# Minibinder replacements against an Xre/MbcA/ParS-like antitoxin

The target is the antitoxin Xre/MbcA/ParS-like toxin-binding domain-containing protein from Alcaligenaceae.

Target sequence: MNEQDRGKVLRGCLDKRMLATLGTAYPAQGRQYTHLTPRIVAALGEIQSLSQIELPLLPTEDLGTLDRTDVTALYRMLRTVYLAELVFGDACRARDWLCAPKRRLRGRVPLLIAGHLEHAHRLEHWLMEIDEGCRL

Starting binder: MKIDVKGLSPKEIRKIFASALKLVLAFGRSYAEDDDDSKVSREELDYYLEIVKELAKETKNEKLKAWLKFILLLLEQVKETIDAEES

Co-folded model of the target and the binder:
Amino acid sequence: MNEQDRGKVLRGCLDKRMLATLGTAYPAQGRQYTHLTPRIVAALGEIQSLSQIELPLLPTEDLGTLDRTDVTALYRMLRTVYLAELVFGDACRARDWLCAPKRRLRGRVPLLIAGHLEHAHRLEHWLMEIDEGCRL
Amino acid sequence: MKIDVKGLSPKEIRKIFASALKLVLAFGRSYAEDDDDSKVSREELDYYLEIVKELAKETKNEKLKAWLKFILLLLEQVKETIDAEES
């Protein structure tokens, strides 16, 4: 399997996991941010319907206290977390990497900045570099 | 502070989830931009740390528990970051 095929497999796994959690695999189409909020609400609603301890519906503002910036940041954080888990093959190792300050990030912790657009892109690229190196 | 999550209504639990998430996301925006205008109350952070930890322990639904553990991890990292900056 060449490098390009491996990258496609990893992206496919990530997209499937995002779809399973949030009901969408394609939130990064900038012009489509208005579609992300309903899909996150639907994913959270699915969780409620499966709960043994029922979380009631929000009165009239289901996740309405979260604005589009919040929802988009949450998506980016989850995507980064899931990618790290796929790359390291282990949730504990992914957590350790995500929670350790990085010199490349000026001492910042990846998990806490993963919601920021530019940092999310940098972190995804970095994780893909790590994956490539581990598989060579 | 000790918090009895069994006395919380479902509406209160959902508000706690959303509020904890907003706190973490607000901190992350300031932190990513090195903006000193972030106002994260340590008392508020400690409140959400304790209550989310207890909710994660008591929840039986796997998907909800995973969400609570994710929020808990985020809250813990915010606290560790603030603690490190104060030392």

All structures and binding effects here are computed, not measured, and may be mistaken.

## Lys22 to Arg, Gly28 to Asp, Glu33 to Lys

In the starting binder, the first parent, Lys22 on helix 1 forms a salt bridge with target Asp70, hydrogen-bonds to the Thr65 backbone and touches Leu66. Binder Gly28 grazes target Leu112, and binder Glu33 grazes target Arg108 and His116. What happens with Arg22, Asp28 and Lys33?

The design scores below the parent. Arg22 still reaches target Thr65 and Leu66 but loses the salt bridge, Asp28 makes only glancing contacts, and Lys33 makes no lasting one. The lost charge pair may matter, though no replacement is isolated.

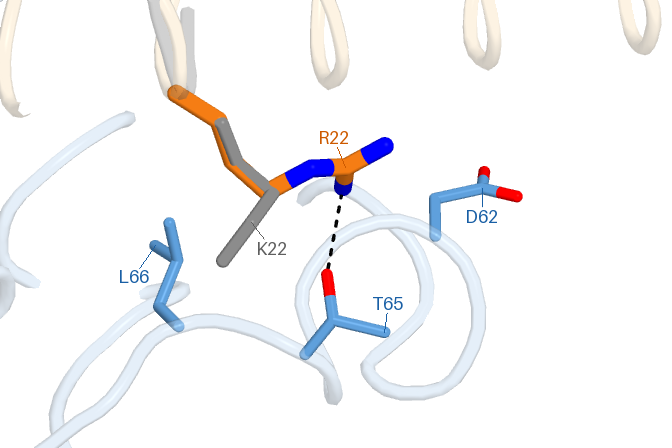
Lys22 to Arg near target Asp62, Thr65 and Leu66, with the old side chain gray, the new one orange and target residues blue. Throughout, dashed lines are the polar contacts of just the one model drawn; the text follows the consensus of the predictions, so the two can differ.

## Leu25 to Phe, Phe27 to Ala, Leu74 to Gln

Binder Leu25 rests against target Asp70 and Leu74, while binder Phe27 brushes target Leu112. The binder's own Leu74, on helix 3, meets target Leu111. How do Phe25, Ala27 and Gln74 fare?

Together they are predicted to weaken binding greatly, and the binder cannot be placed reliably. Crowding at position 25 or lost hydrophobic surface at the other two could be responsible.

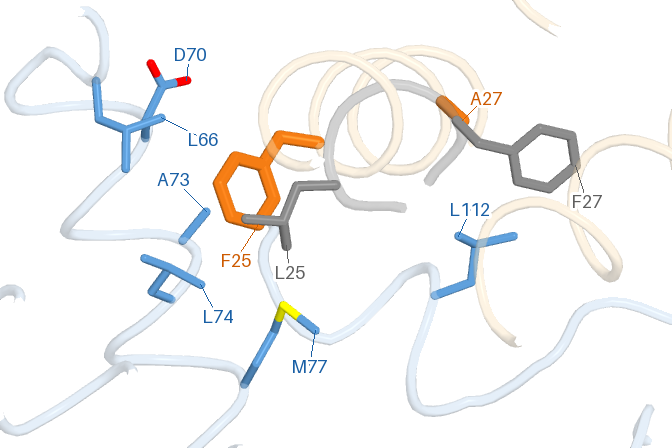
Leu25 to Phe and Phe27 to Ala, with target Asp70, Leu74 and Leu112.

## Lys60 to Glu

Binder Lys60 lies in a loop, without a stable target contact. Does reversing its charge with Glu matter?

The replacement is computed to be unfavorable. Glu60 has no stable partner on the target either, so contacts do not explain the result.

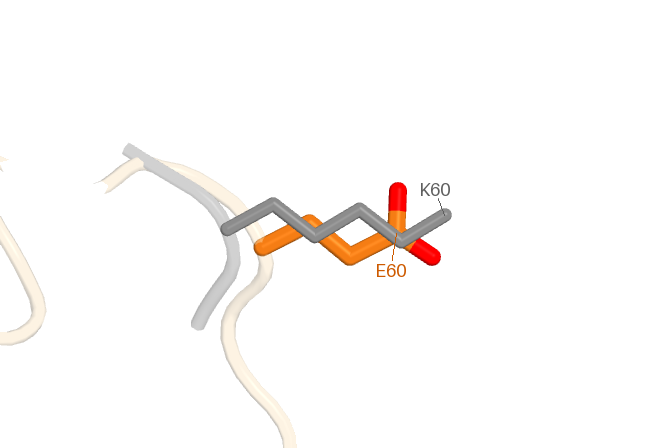
Lys60 to Glu, with no target residue close enough to show.

## Pro10 to Leu

Pro10, in binder helix 1, does not consistently touch the target. What does Leu do here?

The design scores about level with the parent, which is kept. Leu10 also stays out of the interface, and a new contact between binder Leu73 and target Gln48 brings no evident benefit.

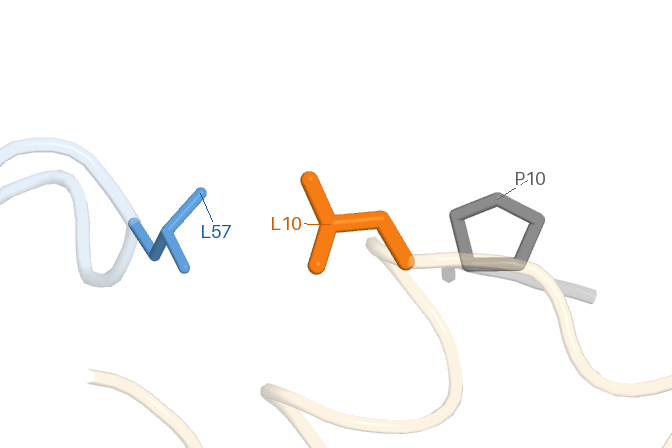
Pro10 to Leu near target Leu57.

## Leu25 to Glu

Binder Leu25 lies against target Asp70 and Leu74. What follows when it becomes Glu?

The design scores far below the parent and has no dependable bound arrangement. A carboxylate here would probably be repelled by target Asp70 and poorly solvated beside target Leu74.

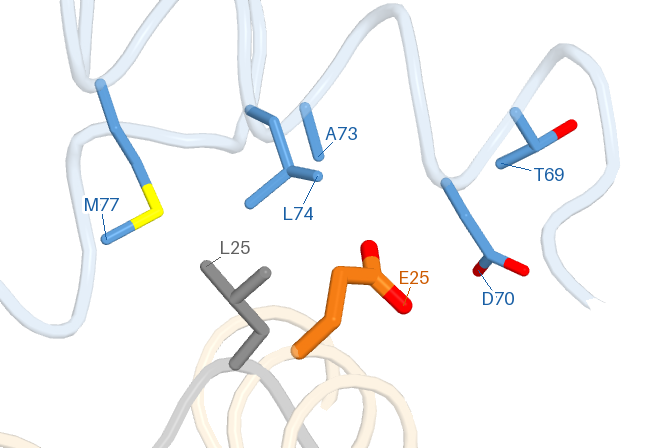
Leu25 to Glu, with target Asp70, Ala73 and Leu74.

## Leu64 to Val

Leu64, in binder helix 3, makes no lasting target contact. How does the smaller Val compare?

Predicted binding is essentially unchanged, and the parent stays. Val64 likewise does not engage the target. Elsewhere, binder Lys63 and Trp67 pick up target Ile53 and Val41, respectively, to little effect.

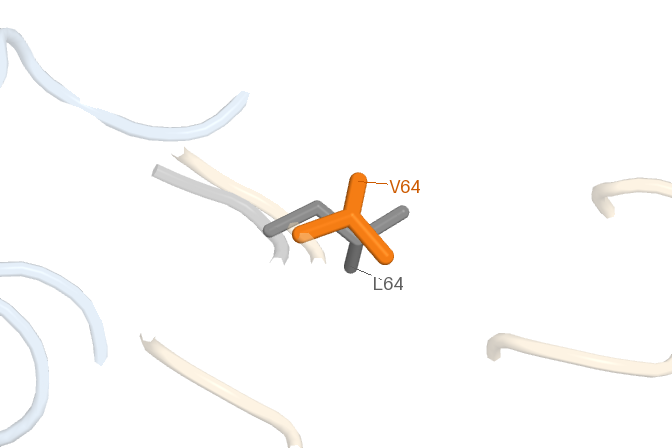
Leu64 to Val, with no target residue in range.

## Phe17 to Leu

Phe17, in binder helix 1, has no consistent target partner in this parent. What comes of trading its ring for Leu?

The replacement is computed to be neutral and is not kept. Leu17 finds no partner either, and may preserve enough hydrophobic bulk to stand in for Phe.

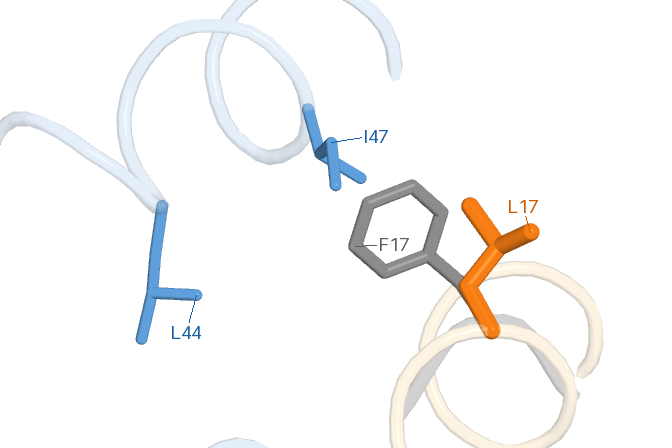
Phe17 to Leu near target Leu44 and Ile47.

## Ala32 to Glu

Ala32, near the end of binder helix 1, touches target Ile113 and His116. How does the longer, charged Glu fare?

It is predicted to strengthen binding, and this design becomes the parent. Glu32 lies against target His116, and the binder shifts: its Trp67 gains target Val41 while its Tyr31 leaves target Leu112. An acid plausibly suits the neighborhood of target His116 and Arg108, though the shift itself may contribute.

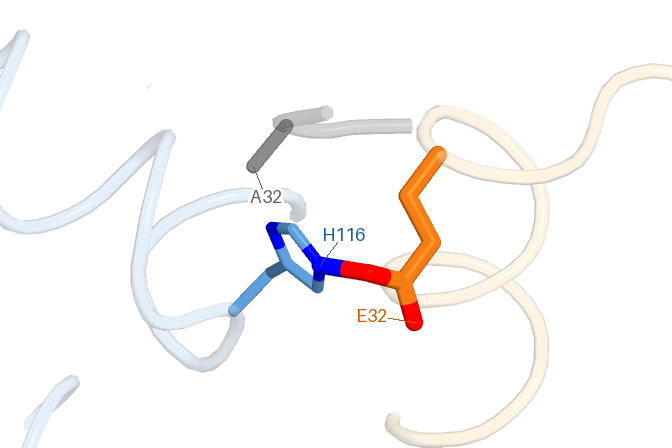
Ala32 to Glu beside target His116.

## Ala18 to Phe

Ala18, in binder helix 1, sits against target Leu63. What is the effect of enlarging it to Phe?

The replacement is computed to be strongly unfavorable. Phe18 reaches target Leu58, Asp62, Leu63 and Leu66, but touching more residues need not mean fitting better. The ring probably crowds a space suited to a methyl group.

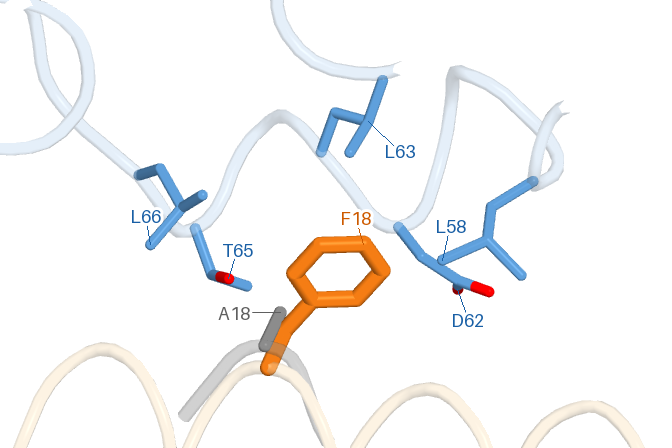
Ala18 to Phe among target Leu58, Asp62, Leu63 and Leu66.

## Trp67 to Tyr

Trp67, in binder helix 3, contacts target Val41, Ala42, Leu55, Pro56 and Leu58, and hydrogen-bonds to the Pro56 backbone. How does Tyr compare?

This design scores above the parent and takes its place. Tyr67 keeps the hydrogen bond and all the packing except that on target Pro56. Binder Lys22 also gains packing on target Thr65, and binder Gln77 on target Cys99. The smaller ring may let both helices settle more closely.

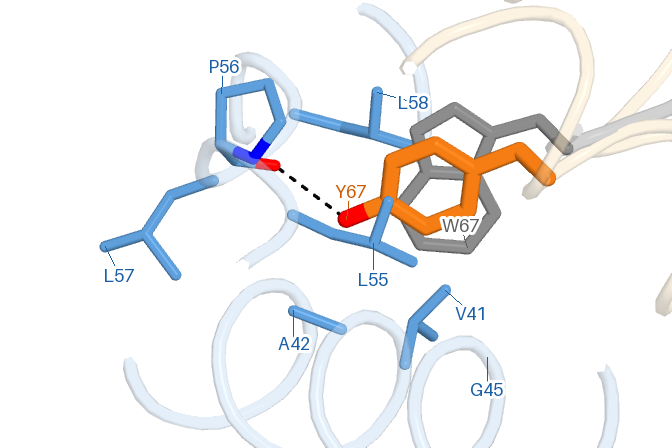
Trp67 to Tyr, with target Val41, Ala42, Leu55, Pro56 and Leu58.

## Ala18 to Phe, Ala66 to Ser, Gln77 to Glu

Binder Ala18 touches target Leu63. On binder helix 3, Ala66 skims target Ser49, Ser51 and Leu55, and Gln77 rests on target Cys99 and Leu112. What do Phe18, Ser66 and Glu77 do together?

They are predicted to weaken binding sharply. Phe18 meets target Val41, Leu58 and Leu63, while binder Phe17 loses both of those leucines. Ser66 has no stable contact, and Glu77 only grazes target Val109 and Leu112. Phe18 is a likely cause, given its result alone, but the others may add to the loss.

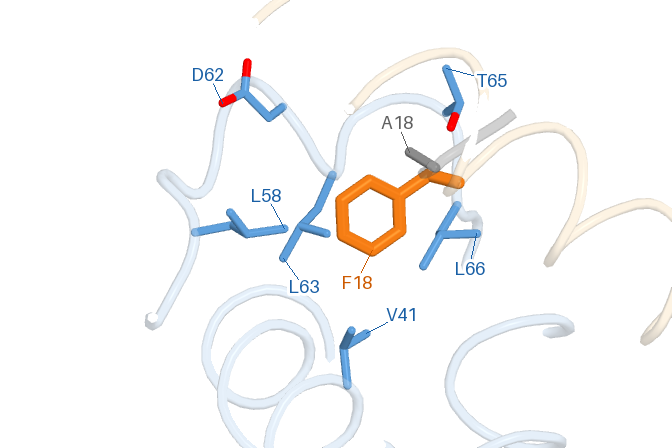
Ala18 to Phe, with target Val41, Leu58 and Leu63.

## Val78 to Ala

Val78, in binder helix 3, leans on target Leu112. Does trimming it to Ala make a difference?

The design scores about the same as the parent, so Val78 stays. Ala78 scarcely reaches target Leu112, but binder Leu74 now contacts that residue and may compensate.

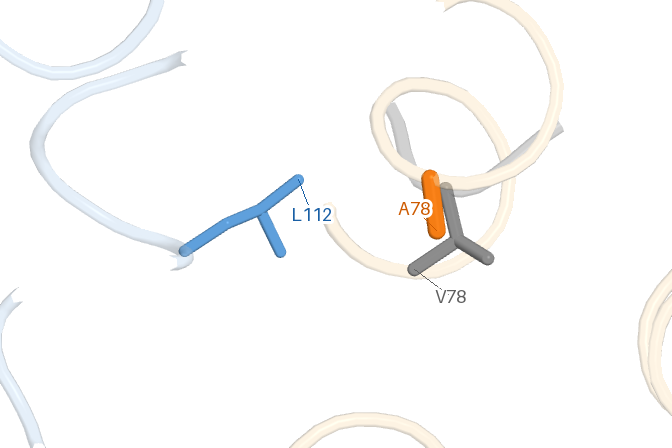
Val78 to Ala beside target Leu112.

## Glu32 to Pro, Tyr67 to Trp, Gln77 to Leu

Binder Glu32 now hydrogen-bonds to target His116 and touches His119. Binder Tyr67 occupies the patch around target Val41 and Leu55, and binder Gln77 meets target Cys99 and Leu112. How do Pro32, Trp67 and Leu77 fare?

The combination is computed to be unfavorable. Pro32 loses target His116, Trp67 keeps the backbone hydrogen bond but misses target Val41 and Ala42, and Leu77 retains both partners. Removing two earlier favorable replacements probably accounts for this, and proline may also disturb the helix.

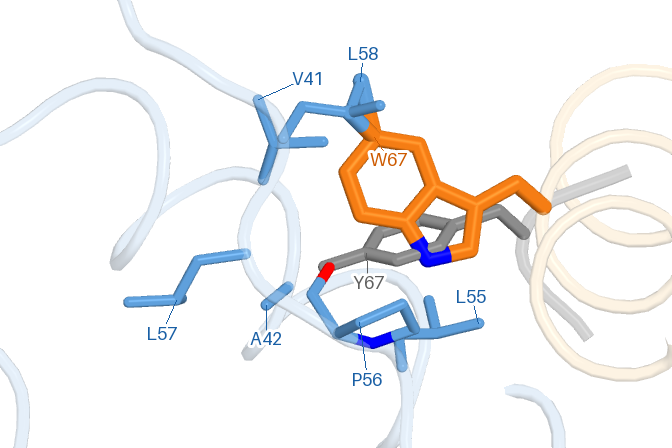
Tyr67 to Trp, with target Val41, Ala42, Leu55 and Pro56.

## Arg14 to Pro

Arg14, in binder helix 1, lies along target Leu58, Pro59 and Asp62, forming a salt bridge with the last. What happens with Pro?

Predicted binding hardly changes, and the parent is retained. Pro14 touches the same residues without the salt bridge, which therefore seems dispensable, although a new one between binder Glu32 and target Arg108 may offset its loss.

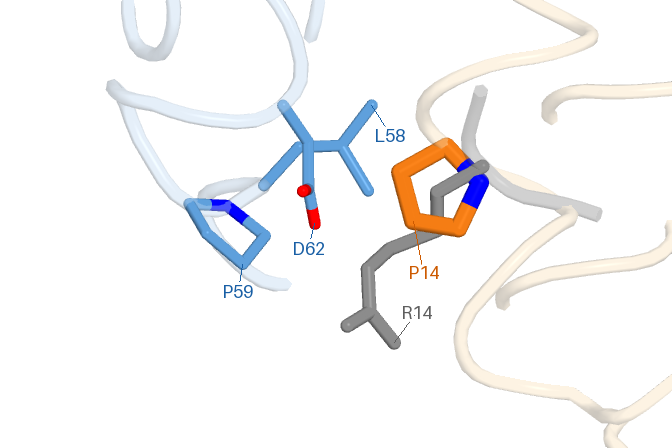
Arg14 to Pro, with target Leu58, Pro59 and Asp62.

## Lys11 to Tyr

Lys11, early in binder helix 1, touches target Asp62. How does an uncharged Tyr compare?

The replacement is computed to be neutral and is left behind. Tyr11 also touches target Asp62, suggesting that a positive charge is not essential here.

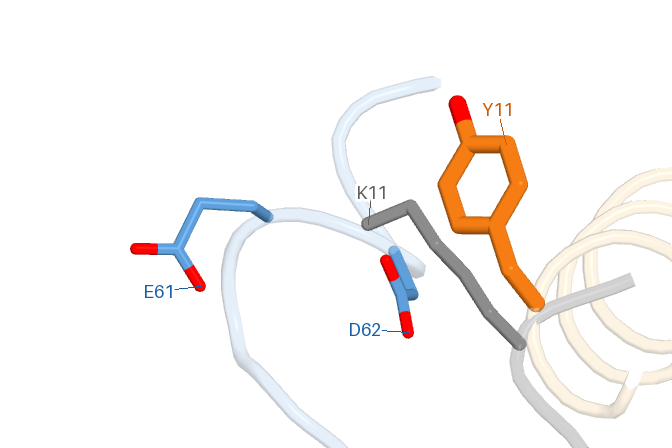
Lys11 to Tyr near target Glu61 and Asp62.

## Phe70 to Thr

Phe70, in binder helix 3, covers target Leu44, Gly45 and Gln48. What does the small, polar Thr do in its place?

The design scores far below the parent. Thr70 touches target Val41, Leu44 and Gly45, while binder Arg14 trades its former partners for target Leu63. Glycine leaves a hollow on the target helix, which a ring probably fills much better than Thr.

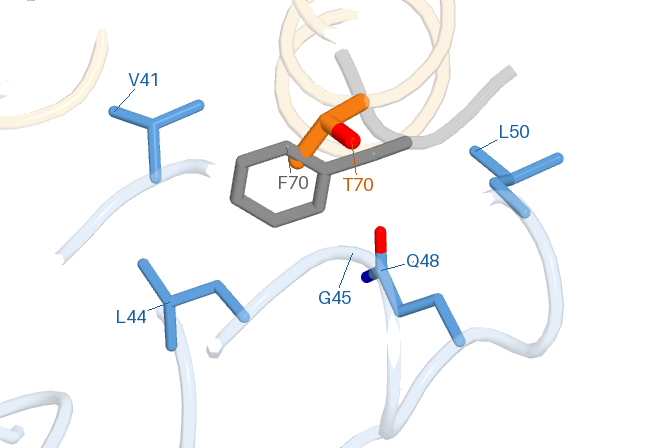
Phe70 to Thr, with target Val41, Leu44, Gly45 and Gln48.

## Lys11 to Arg, Leu25 to Lys, Tyr67 to Leu

Binder Lys11 touches target Asp62, binder Leu25 meets target Asp70 and Leu74, and binder Tyr67 combines hydrophobic packing with a hydrogen bond to target Pro56. What results from Arg11, Lys25 and Leu67?

Binding is predicted to weaken greatly, and no trustworthy placement emerges. Lys25 would bring charge to a partly hydrophobic site, and a Leu67 side chain cannot hydrogen-bond. Either could matter, but their effects are not separated.

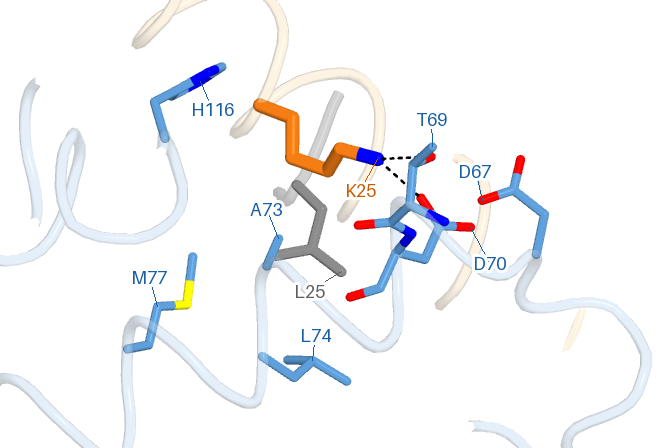
Leu25 to Lys, with target Asp70, Ala73 and Leu74.

## Ser19 to Met, Tyr31 to Leu, Gln77 to Met

On binder helix 1, Ser19 brushes target Thr65 and Tyr31 rests on target Arg108 and Ile113. Binder Gln77 contacts target Cys99 and Leu112. How do Met19, Leu31 and Met77 fare?

The set is computed to be favorable, and all three are kept. Met19 makes fuller contact with target Thr65, while Leu31 and Met77 keep their predecessors' partners. Nonpolar side chains may match these surfaces better, but no single replacement can take the credit.

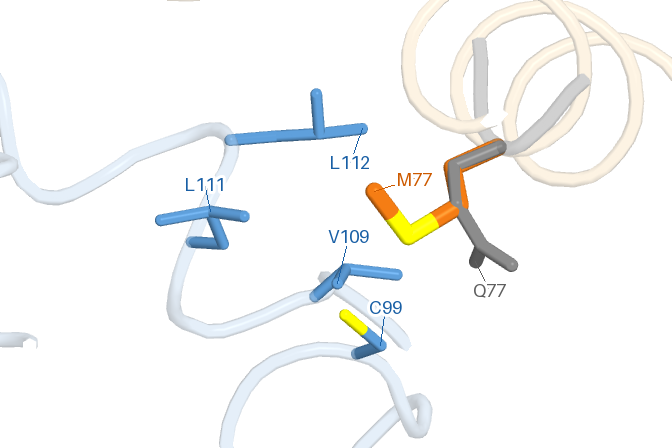
Gln77 to Met, with target Cys99, Val109, Leu111 and Leu112.

## Ser19 to Met, Tyr31 to Leu, Ala32 to Glu, Trp67 to Tyr and Gln77 to Met together

The best design overall carries these five replacements. It scores far above the starting binder, and its interface is predicted with confidence.

Final binder: MKIDVKGLSPKEIRKIFAMALKLVLAFGRSLEEDDDDSKVSREELDYYLEIVKELAKETKNEKLKAYLKFILLLLEMVKETIDAEES

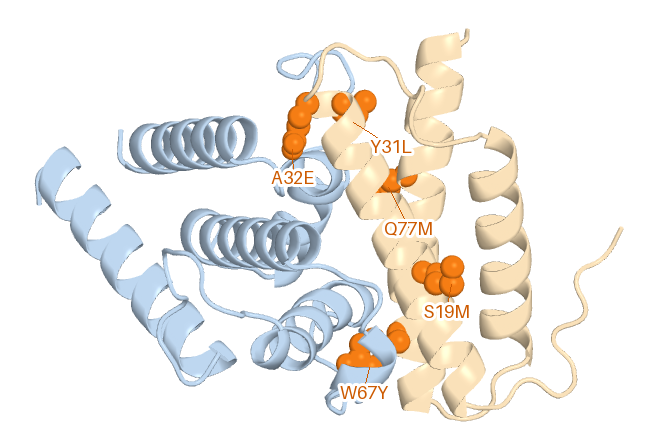
The final complex, with the target pale blue, the binder pale orange and the replaced side chains as orange spheres.

The predictions favor a largely hydrophobic face built from binder helices 1 and 3. On helix 1, they favor a small Ala18 against target Leu63, and an aliphatic Leu25 that joins binder Leu21 on target Leu74. Binder Lys22 and Arg29 pair with target Asp70 in the model, although neither is tested alone. Beside target His116 and His119, Glu is preferred to Ala at binder position 32.

On helix 3, the predictions favor aromatic rings: Phe70 over target Leu44 and Gly45, and Tyr67 on target Val41, Ala42, Leu55 and Leu58, with a hydrogen bond to the Pro56 backbone. Binder Leu74, Met77 and Val78 cover the patch formed by target Cys99, Leu111 and Leu112. Binder Met19, Leu31 and Met77 are supported only as a group.

Binder positions 10, 11, 14, 17, 64 and 78 each tolerate the one replacement tried there alone. The predictions argue against a bulky ring at 18, a small polar side chain at 70 and, for unclear reasons, Glu at 60. They also argue for leaving Leu25 in place: every design that replaces it scores far below its parent, though only Glu is tested by itself.